Designing a minibinder against PTS lactose/cellobiose transporter subunit IIA

The target is subunit IIA of a bacterial phosphotransferase system (PTS), which couples the import of lactose or cellobiose to phosphorylation. The binder is a 93-residue miniprotein.

Target sequence: MTDEEMELTCFSLITAAGAAKSLYMQAAQEASNGNFDAAEKCIKDADEALIKGHAPHTEMIQKEAAGEHTPISILLVHAEDQMVSTETFKVMAQQAIALYRRIHALEAKLGEDGSPC

Starting binder sequence: NAFLSLSSDDRSDVIRALFLALEALKSRDKDDDGKEVVREFAKLAVDFFESNQTDASEAFISDFRDFRKRVRKGGGSRDDARKILRDLLRIFF

Predicted starting complex, target first:
Amino acid sequence: MTDEEMELTCFSLITAAGAAKSLYMQAAQEASNGNFDAAEKCIKDADEALIKGHAPHTEMIQKEAAGEHTPISILLVHAEDQMVSTETFKVMAQQAIALYRRIHALEAKLGEDGSPC
Amino acid sequence: NAFLSLSSDDRSDVIRALFLALEALKSRDKDDDGKEVVREFAKLAVDFFESNQTDASEAFISDFRDFRKRVRKGGGSRDDARKILRDLLRIFF
């Protein structure tokens, strides 16, 4: 893999991770507003963004498993940390949706008019 | 991380600019479709930075306007797009 190809792969990973993180954050926001169908769509869209960016990463892992060494750079380490942290954002978004569903259900039982949370 | 601090709309704009930059880097410099993608990237990035970040990015915006001008005259290169992509990532990630 040339230096240029490695750089483009890293930029692609960082961009895909950024897109996914933004959508996971939006999912939590939609859930906080009571828009649970929109929140689930954001999760799906975030997952799709990661799939598009994940192929170069999977390819690198498969080459390393087959004995081909990928050079290490700070940019590659940064791209990896962006990808790994998206898993945390996904889990947190799913937990936030579950929590906001419970909050909105409790608020409905309490009868608080005009105060959705 | 400046990216995570942006509004949802601003994050979407940054991501769109990054995808356009990556698309420009995949195209050949003499390809008409590639030149158009570079031009759209230039327009979007300049409009975004002029609207949202003035002090931290004035040198970047000046260089970017020069790049857009070159693209409009039929110039501009993949190396130009790569430099600007690096700057976007440095600012926001």

The site is helical, running mainly from the target's Glu4 to Gln26, with His78 and Phe89 alongside. Acidic Glu4 and Glu7 lie at one end, followed by Leu8, Phe11, Ile14 and Thr15, then the small Gly18, Ala19 and Ser22. The binder meets this surface with its first and fourth helices and its terminal loops.

All structures and outcomes here come from computer prediction, and none is measured in an assay. Each variant makes one or two swaps in the binder and is compared with the running best, initially the starting design.

The first variant changes Phe3 to His and Phe93 to Tyr, and the likely result is a large loss in affinity. In the starting design, Phe3 lies against the target's Gly18 and Ser22, while Phe93 covers its Ile14 and Gly18 and makes a backbone hydrogen bond to its His78. Glycine leaves an open patch that a nonpolar ring can cover, and both replacements are more polar. That may be the cost, but the variant has no reliable pose and the swaps cannot be separated.

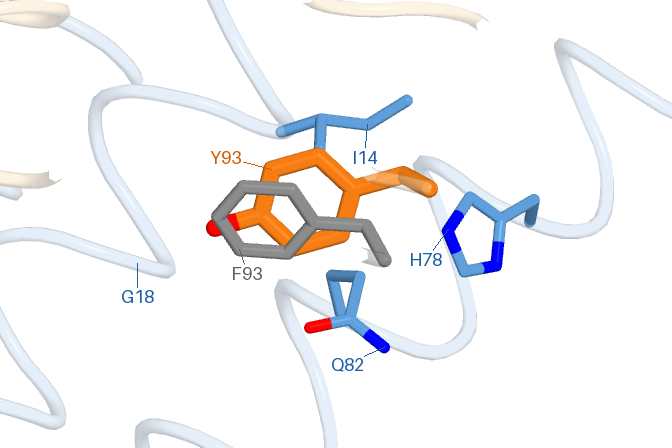
Phe93 to Tyr beside the target's Ile14, Gly18, His78 and Gln82, with the old side chain in gray, the new one in orange and target residues in blue. These views use one predicted model apiece and draw its polar contacts as dashes; the text counts only contacts that most of the models share.

Relative to the running best, Leu89 to Ser is predicted to weaken the association. Leu89, on the fourth helix, rests against the target's Phe11. Serine offers that ring much less nonpolar surface, which may matter in this starting context, although the variant cannot be placed with confidence.

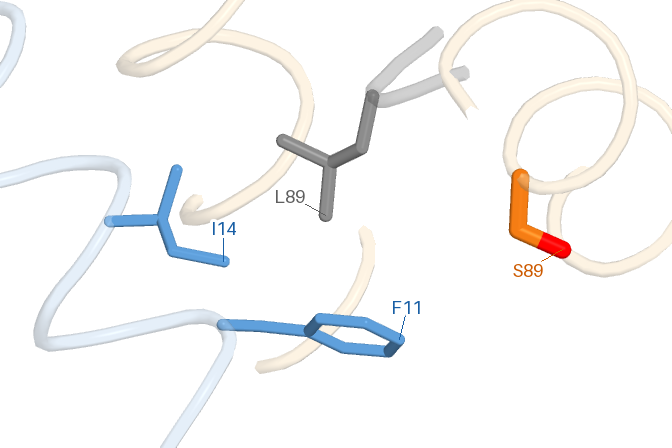
Leu89 to Ser, laid onto the earlier design's pose, near the target's Phe11 and Ile14.

Phe3 to Ser lowers the computed affinity. The swap removes the ring that covers the target's Gly18 and Ser22, and no dependable pose emerges. Because it is made alone, it suggests that this loop residue contributes to the interface in its own right.

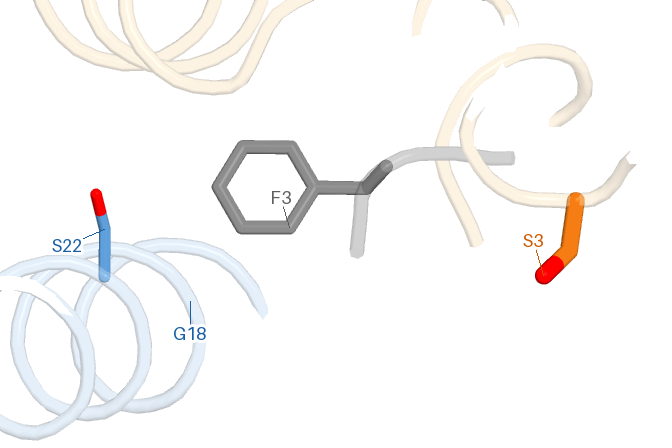
Phe3 to Ser, laid onto the earlier design's pose, near the target's Gly18 and Ser22.

The modeled complex suggests that Arg11 to Lys with Leu18 to Trp greatly loosens binding. On the first helix, Arg11 hydrogen-bonds to the target's Ser22 and lies along its Met25, while Leu18 touches its Thr15. Lysine keeps the charge but lacks arginine's reach and flat guanidinium group, and tryptophan may be too bulky. With the pose uncertain, either could be responsible.

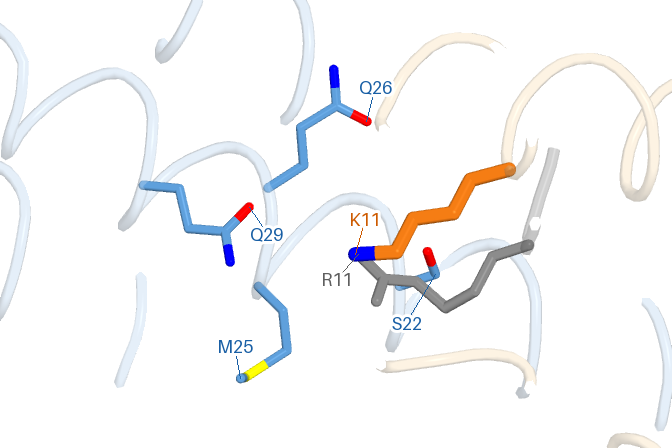
Arg11 to Lys beside the target's Ser22, Met25, Gln26 and Gln29.

Arg11 to Tyr with Phe19 to Val probably brings a large loss in affinity. Tyrosine puts a rigid ring where arginine reaches the target's Ser22 and Met25, and valine shortens a side chain that meets its Thr15. Both could spoil the fit of the first helix, but there is no trustworthy pose to check.

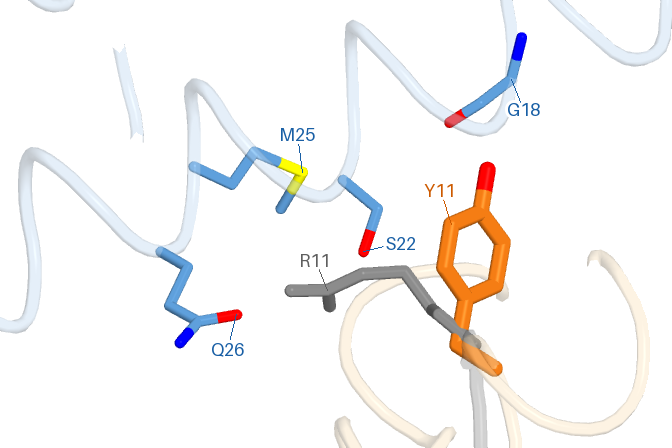
Arg11 to Tyr, laid onto the earlier design's pose, near the target's Gly18, Ser22, Met25 and Gln26.

Compared with the running best, Arg82 to Leu with Phe93 to Val gives a weaker predicted association. Arg82, on the fourth helix, forms salt bridges with the target's Glu4 and Glu7, which leucine cannot do. Valine removes the ring over the target's Ile14 and Gly18. The variant's placement is unresolved, so the loss need not mean that position 82 requires a charge.

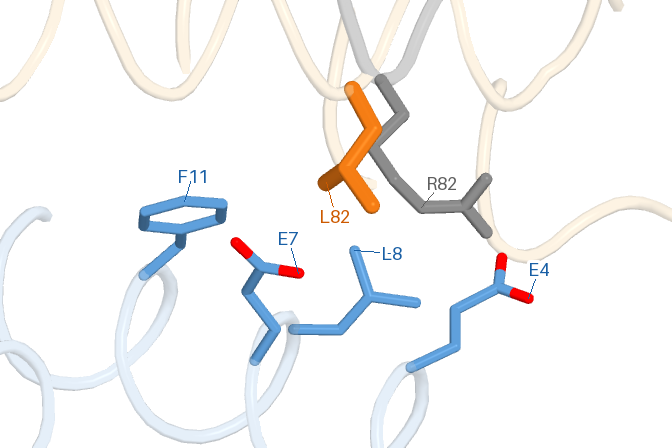
Arg82 to Leu beside the target's Glu4, Glu7, Leu8 and Phe11.

Together, Leu22 to Ile and Arg82 to Met raise the predicted affinity sharply. Ile22, on the first helix, keeps leucine's contact with the target's Phe11 but leaves its Thr15. Met82 gives up the salt bridges and instead packs along the target's Glu4, Glu7 and Leu8. Elsewhere, the binder's Ile15, Phe19 and Lys26 gain contacts with the target's Thr15, Ala16 and Leu8, respectively, while the binder's Leu4 slips off the target's Lys21.

Exposed salt bridges often contribute little because water competes for the charges, so a flexible nonpolar chain and a better-seated first helix may be worth more. Neither swap can take the credit alone. Both are carried forward in the new running best.

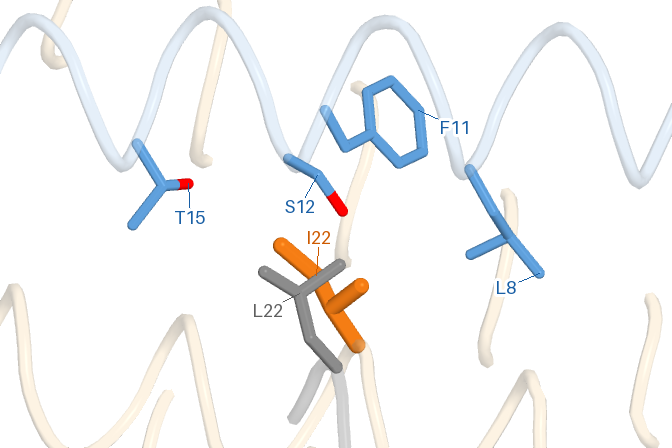
Leu22 to Ile beside the target's Leu8, Phe11, Ser12 and Thr15.

In the model, Phe3 to Leu with Leu89 to Ala loosens binding greatly. Both swaps stay nonpolar but shrink a side chain, one over the target's Gly18 and the other against its Phe11. No convincing pose remains. The result fits a preference for phenylalanine at position 3, though alanine may share the blame.

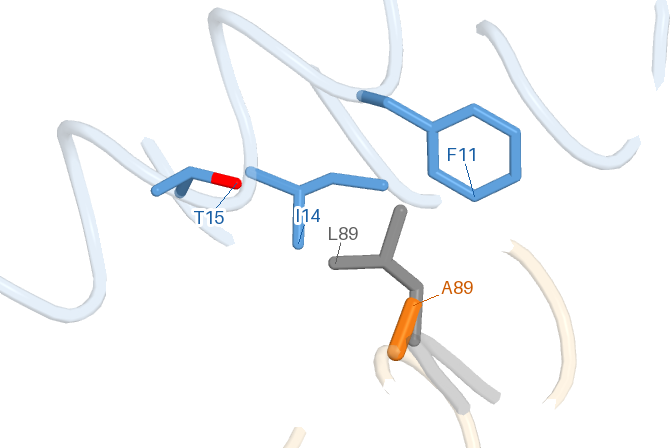
Leu89 to Ala beside the target's Phe11, Ile14 and Thr15.

Leu18 to Met with Arg86 to Met probably costs affinity. Met18 still touches the target's Thr15. On the fourth helix, Met86 still touches the target's Phe11 but loses arginine's salt bridge to its Glu7. The binder's Leu25 and Leu89 pick up contacts, while its Phe19 and Lys26 lose those they gained earlier. The missing charge pair is a plausible cause, particularly with Arg82 already gone, but the first helix's changed packing could also matter.

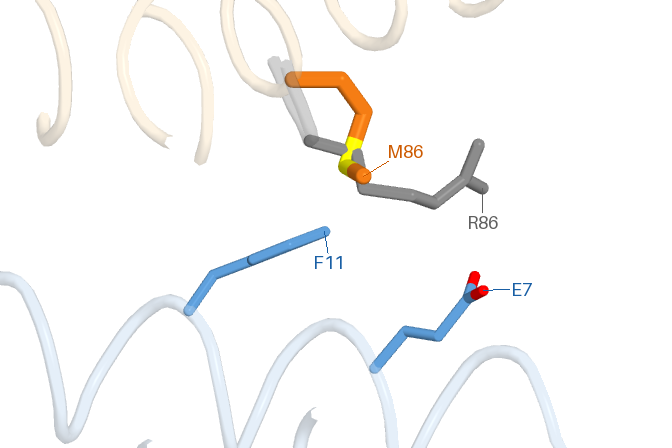
Arg86 to Met beside the target's Glu7 and Phe11.

Relative to the running best, which now carries Ile22 and Met82, Leu89 to Ser leaves the predicted association about the same. Ser89 still touches the target's Phe11, and a backbone hydrogen bond to the target's His78 passes from the binder's Phe93 to Ser89. The same swap hurts the starting design, so the improved interface may depend less on this side chain. Leu89 stays.

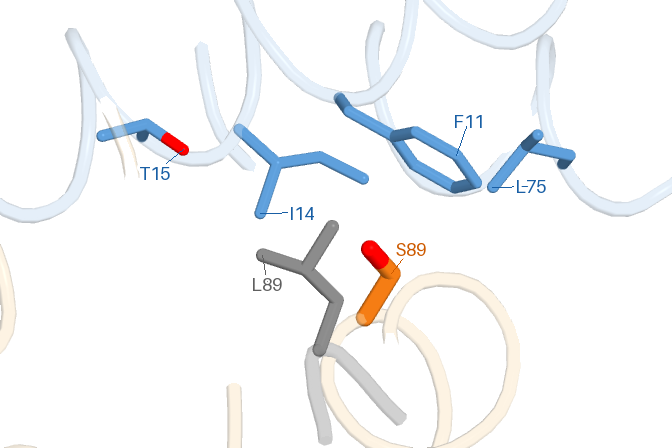
Leu89 to Ser beside the target's Phe11, Ile14, Thr15 and Leu75.

Arg11 to Gly with Arg86 to Lys lowers the computed affinity steeply. Glycine removes the side chain that meets the target's Ser22 and Met25, and it tends to destabilize helices. Lysine could still pair with the target's Glu7, but the pose is too uncertain to tell. Every variant lacking Arg11 fares much worse, though each also carries a second swap.

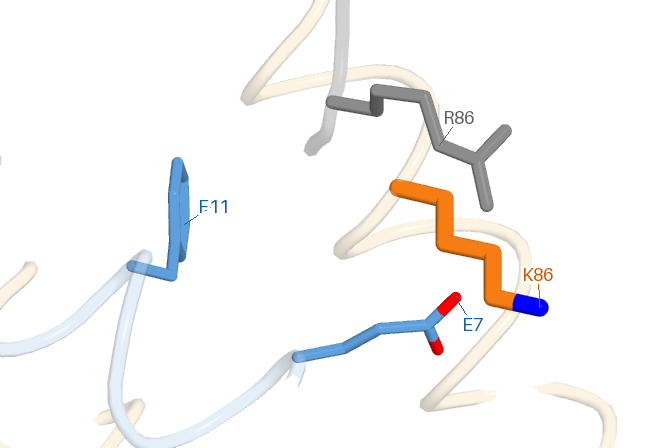
Arg86 to Lys beside the target's Glu7 and Phe11.

The modeled complex suggests that Arg90 to Leu tightens binding. Arg90, near the end of the fourth helix, has no steady contact with the target, whereas Leu90 nestles against its Ile74, Leu75 and His78. The binder's Arg86 now also reaches the target's Leu75. The binder's Leu89 gains the target's Ile14 and takes over the backbone hydrogen bond to His78 from Phe93. Leucine apparently suits this largely nonpolar patch better than a charged chain does. The swap is carried forward into the running best.

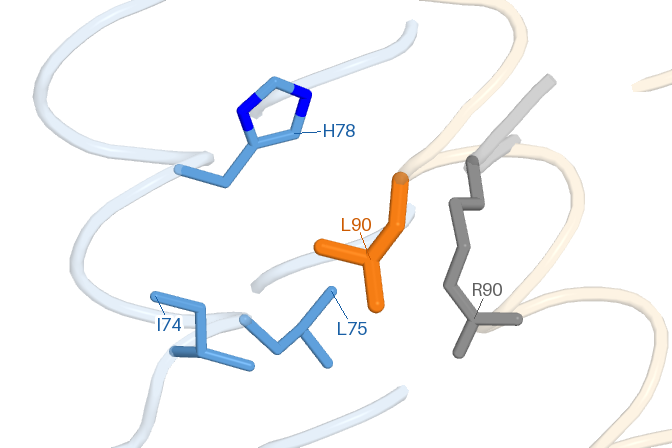
Arg90 to Leu beside the target's Ile74, Leu75 and His78.

Ile15 to Val probably makes no real difference to affinity. In the first helix, Ile15 touches the target's Thr15, Gly18 and Ala19, while the shorter valine reaches only Ala19. The lost contacts appear to be dispensable, but nothing is gained and Ile15 is retained.

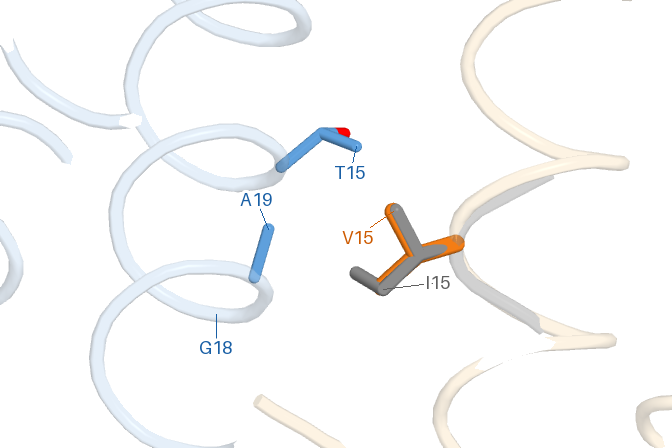
Ile15 to Val beside the target's Thr15, Gly18 and Ala19.

Against the running best, Phe3 to Leu with Ile22 to Leu is predicted to weaken the association greatly. Leu3 still touches the target's Gly18, and Leu22 keeps the target's Phe11 while regaining its Thr15. The binder's Phe19 gains the target's Ala19, but the binder's Ile15 loses Thr15 and Gly18, and its Met82 loses the target's Glu4. These shifts hardly explain so large a drop. Side-chain shape may matter at either position, since the variant both removes a ring and undoes part of an earlier gain.

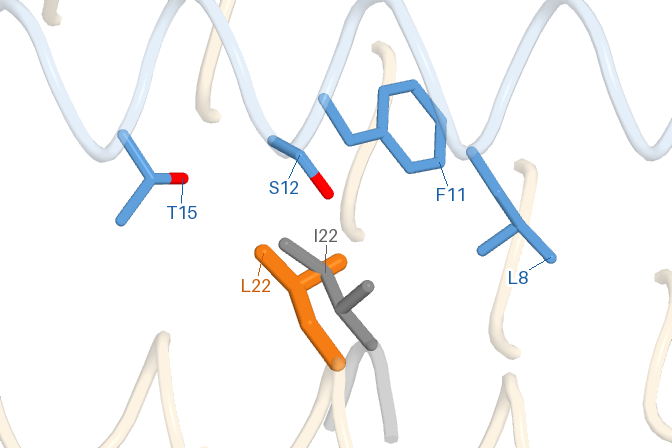
Ile22 to Leu beside the target's Leu8, Phe11, Ser12 and Thr15.

Leu4 to Phe with Leu25 to Arg lowers the predicted affinity by a wide margin. In the loop, Phe4 keeps leucine's contacts with the target's Lys21 and Phe89 and adds its Met25. On the first helix, Arg25 still touches the target's Leu8 and forms a salt bridge with its Glu4, while the binder's Lys26 leaves Leu8. The contacts look mostly favorable and do not account for the loss. Crowding by the ring, or a charge placed against nonpolar Leu8, might outweigh them.

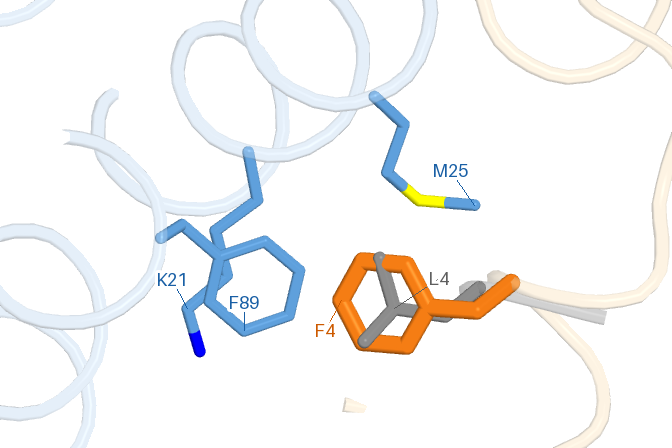
Leu4 to Phe beside the target's Lys21, Met25 and Phe89.

According to the model, Ala21 to Gly with Ile22 to Val loosens binding. The binder's position 21 has no lasting target contact with either residue, and Val22 still meets the target's Phe11. The contacts thus give no explanation, although glycine may weaken the first helix and valine may cover the ring less fully.

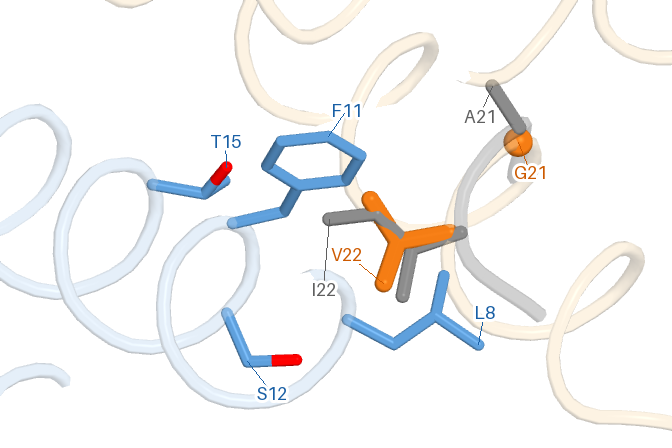
Ile22 to Val and Ala21 to Gly, with the target's Leu8, Phe11, Ser12 and Thr15.

Gln53 to Pro probably leaves affinity unchanged. This loop position makes no steady contact with the target before or after, and loops often accommodate proline. The swap is not kept.

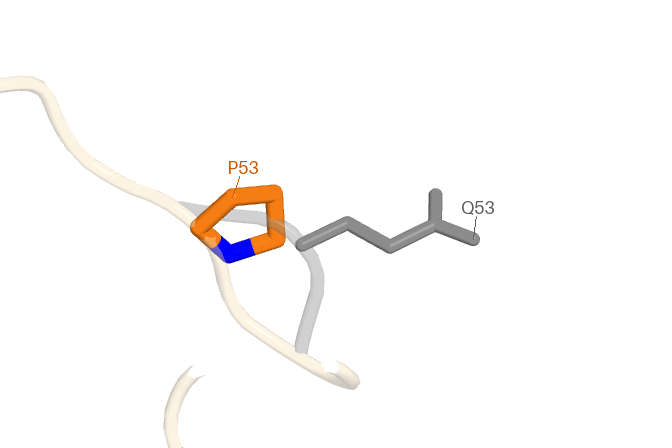
Gln53 to Pro, with no target residue close enough to be drawn.

The best design overall carries Leu22 to Ile, Arg82 to Met and Arg90 to Leu. Its interface is modeled with confidence, and it is predicted to bind far better than the starting design.

Final binder sequence: NAFLSLSSDDRSDVIRALFLAIEALKSRDKDDDGKEVVREFAKLAVDFFESNQTDASEAFISDFRDFRKRVRKGGGSRDDAMKILRDLLLIFF

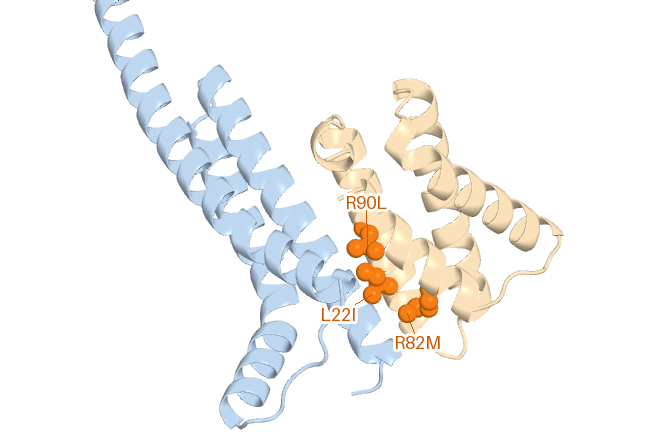
The whole final complex, with the target in pale blue, the binder in pale orange and the side chains that differ from the start as orange spheres.

For this target, the predictions favor broad nonpolar packing with a few well-placed arginines. The target's Phe11 is the hub, surrounded by the binder's Ile22, Met82, Leu85, Arg86 and Leu89, with Ile22 and Met82 supported as a pair. The clearest single-swap evidence favors leucine at binder position 90, against the target's Ile74, Leu75 and His78, and phenylalanine at binder position 3, over the target's Gly18.

Paired swaps give less direct support for keeping the binder's Arg11 at the target's Ser22 and Met25, and its Arg86 at the target's Glu7. The same holds for the binder's nonpolar Leu4, Leu18, Phe19, Leu25 and Phe93. Binder position 15 tolerates valine, position 53 tolerates proline, and position 89 tolerates serine once Ile22 and Met82 are present.

The predictions argue against replacing the ring at binder position 3 and, more tentatively, against glycine in the first helix or extra bulk at positions 4 and 18. They also caution against pursuing salt bridges for their own sake: the best design gives up those of Arg82, while a variant that adds one at position 25 fares far worse.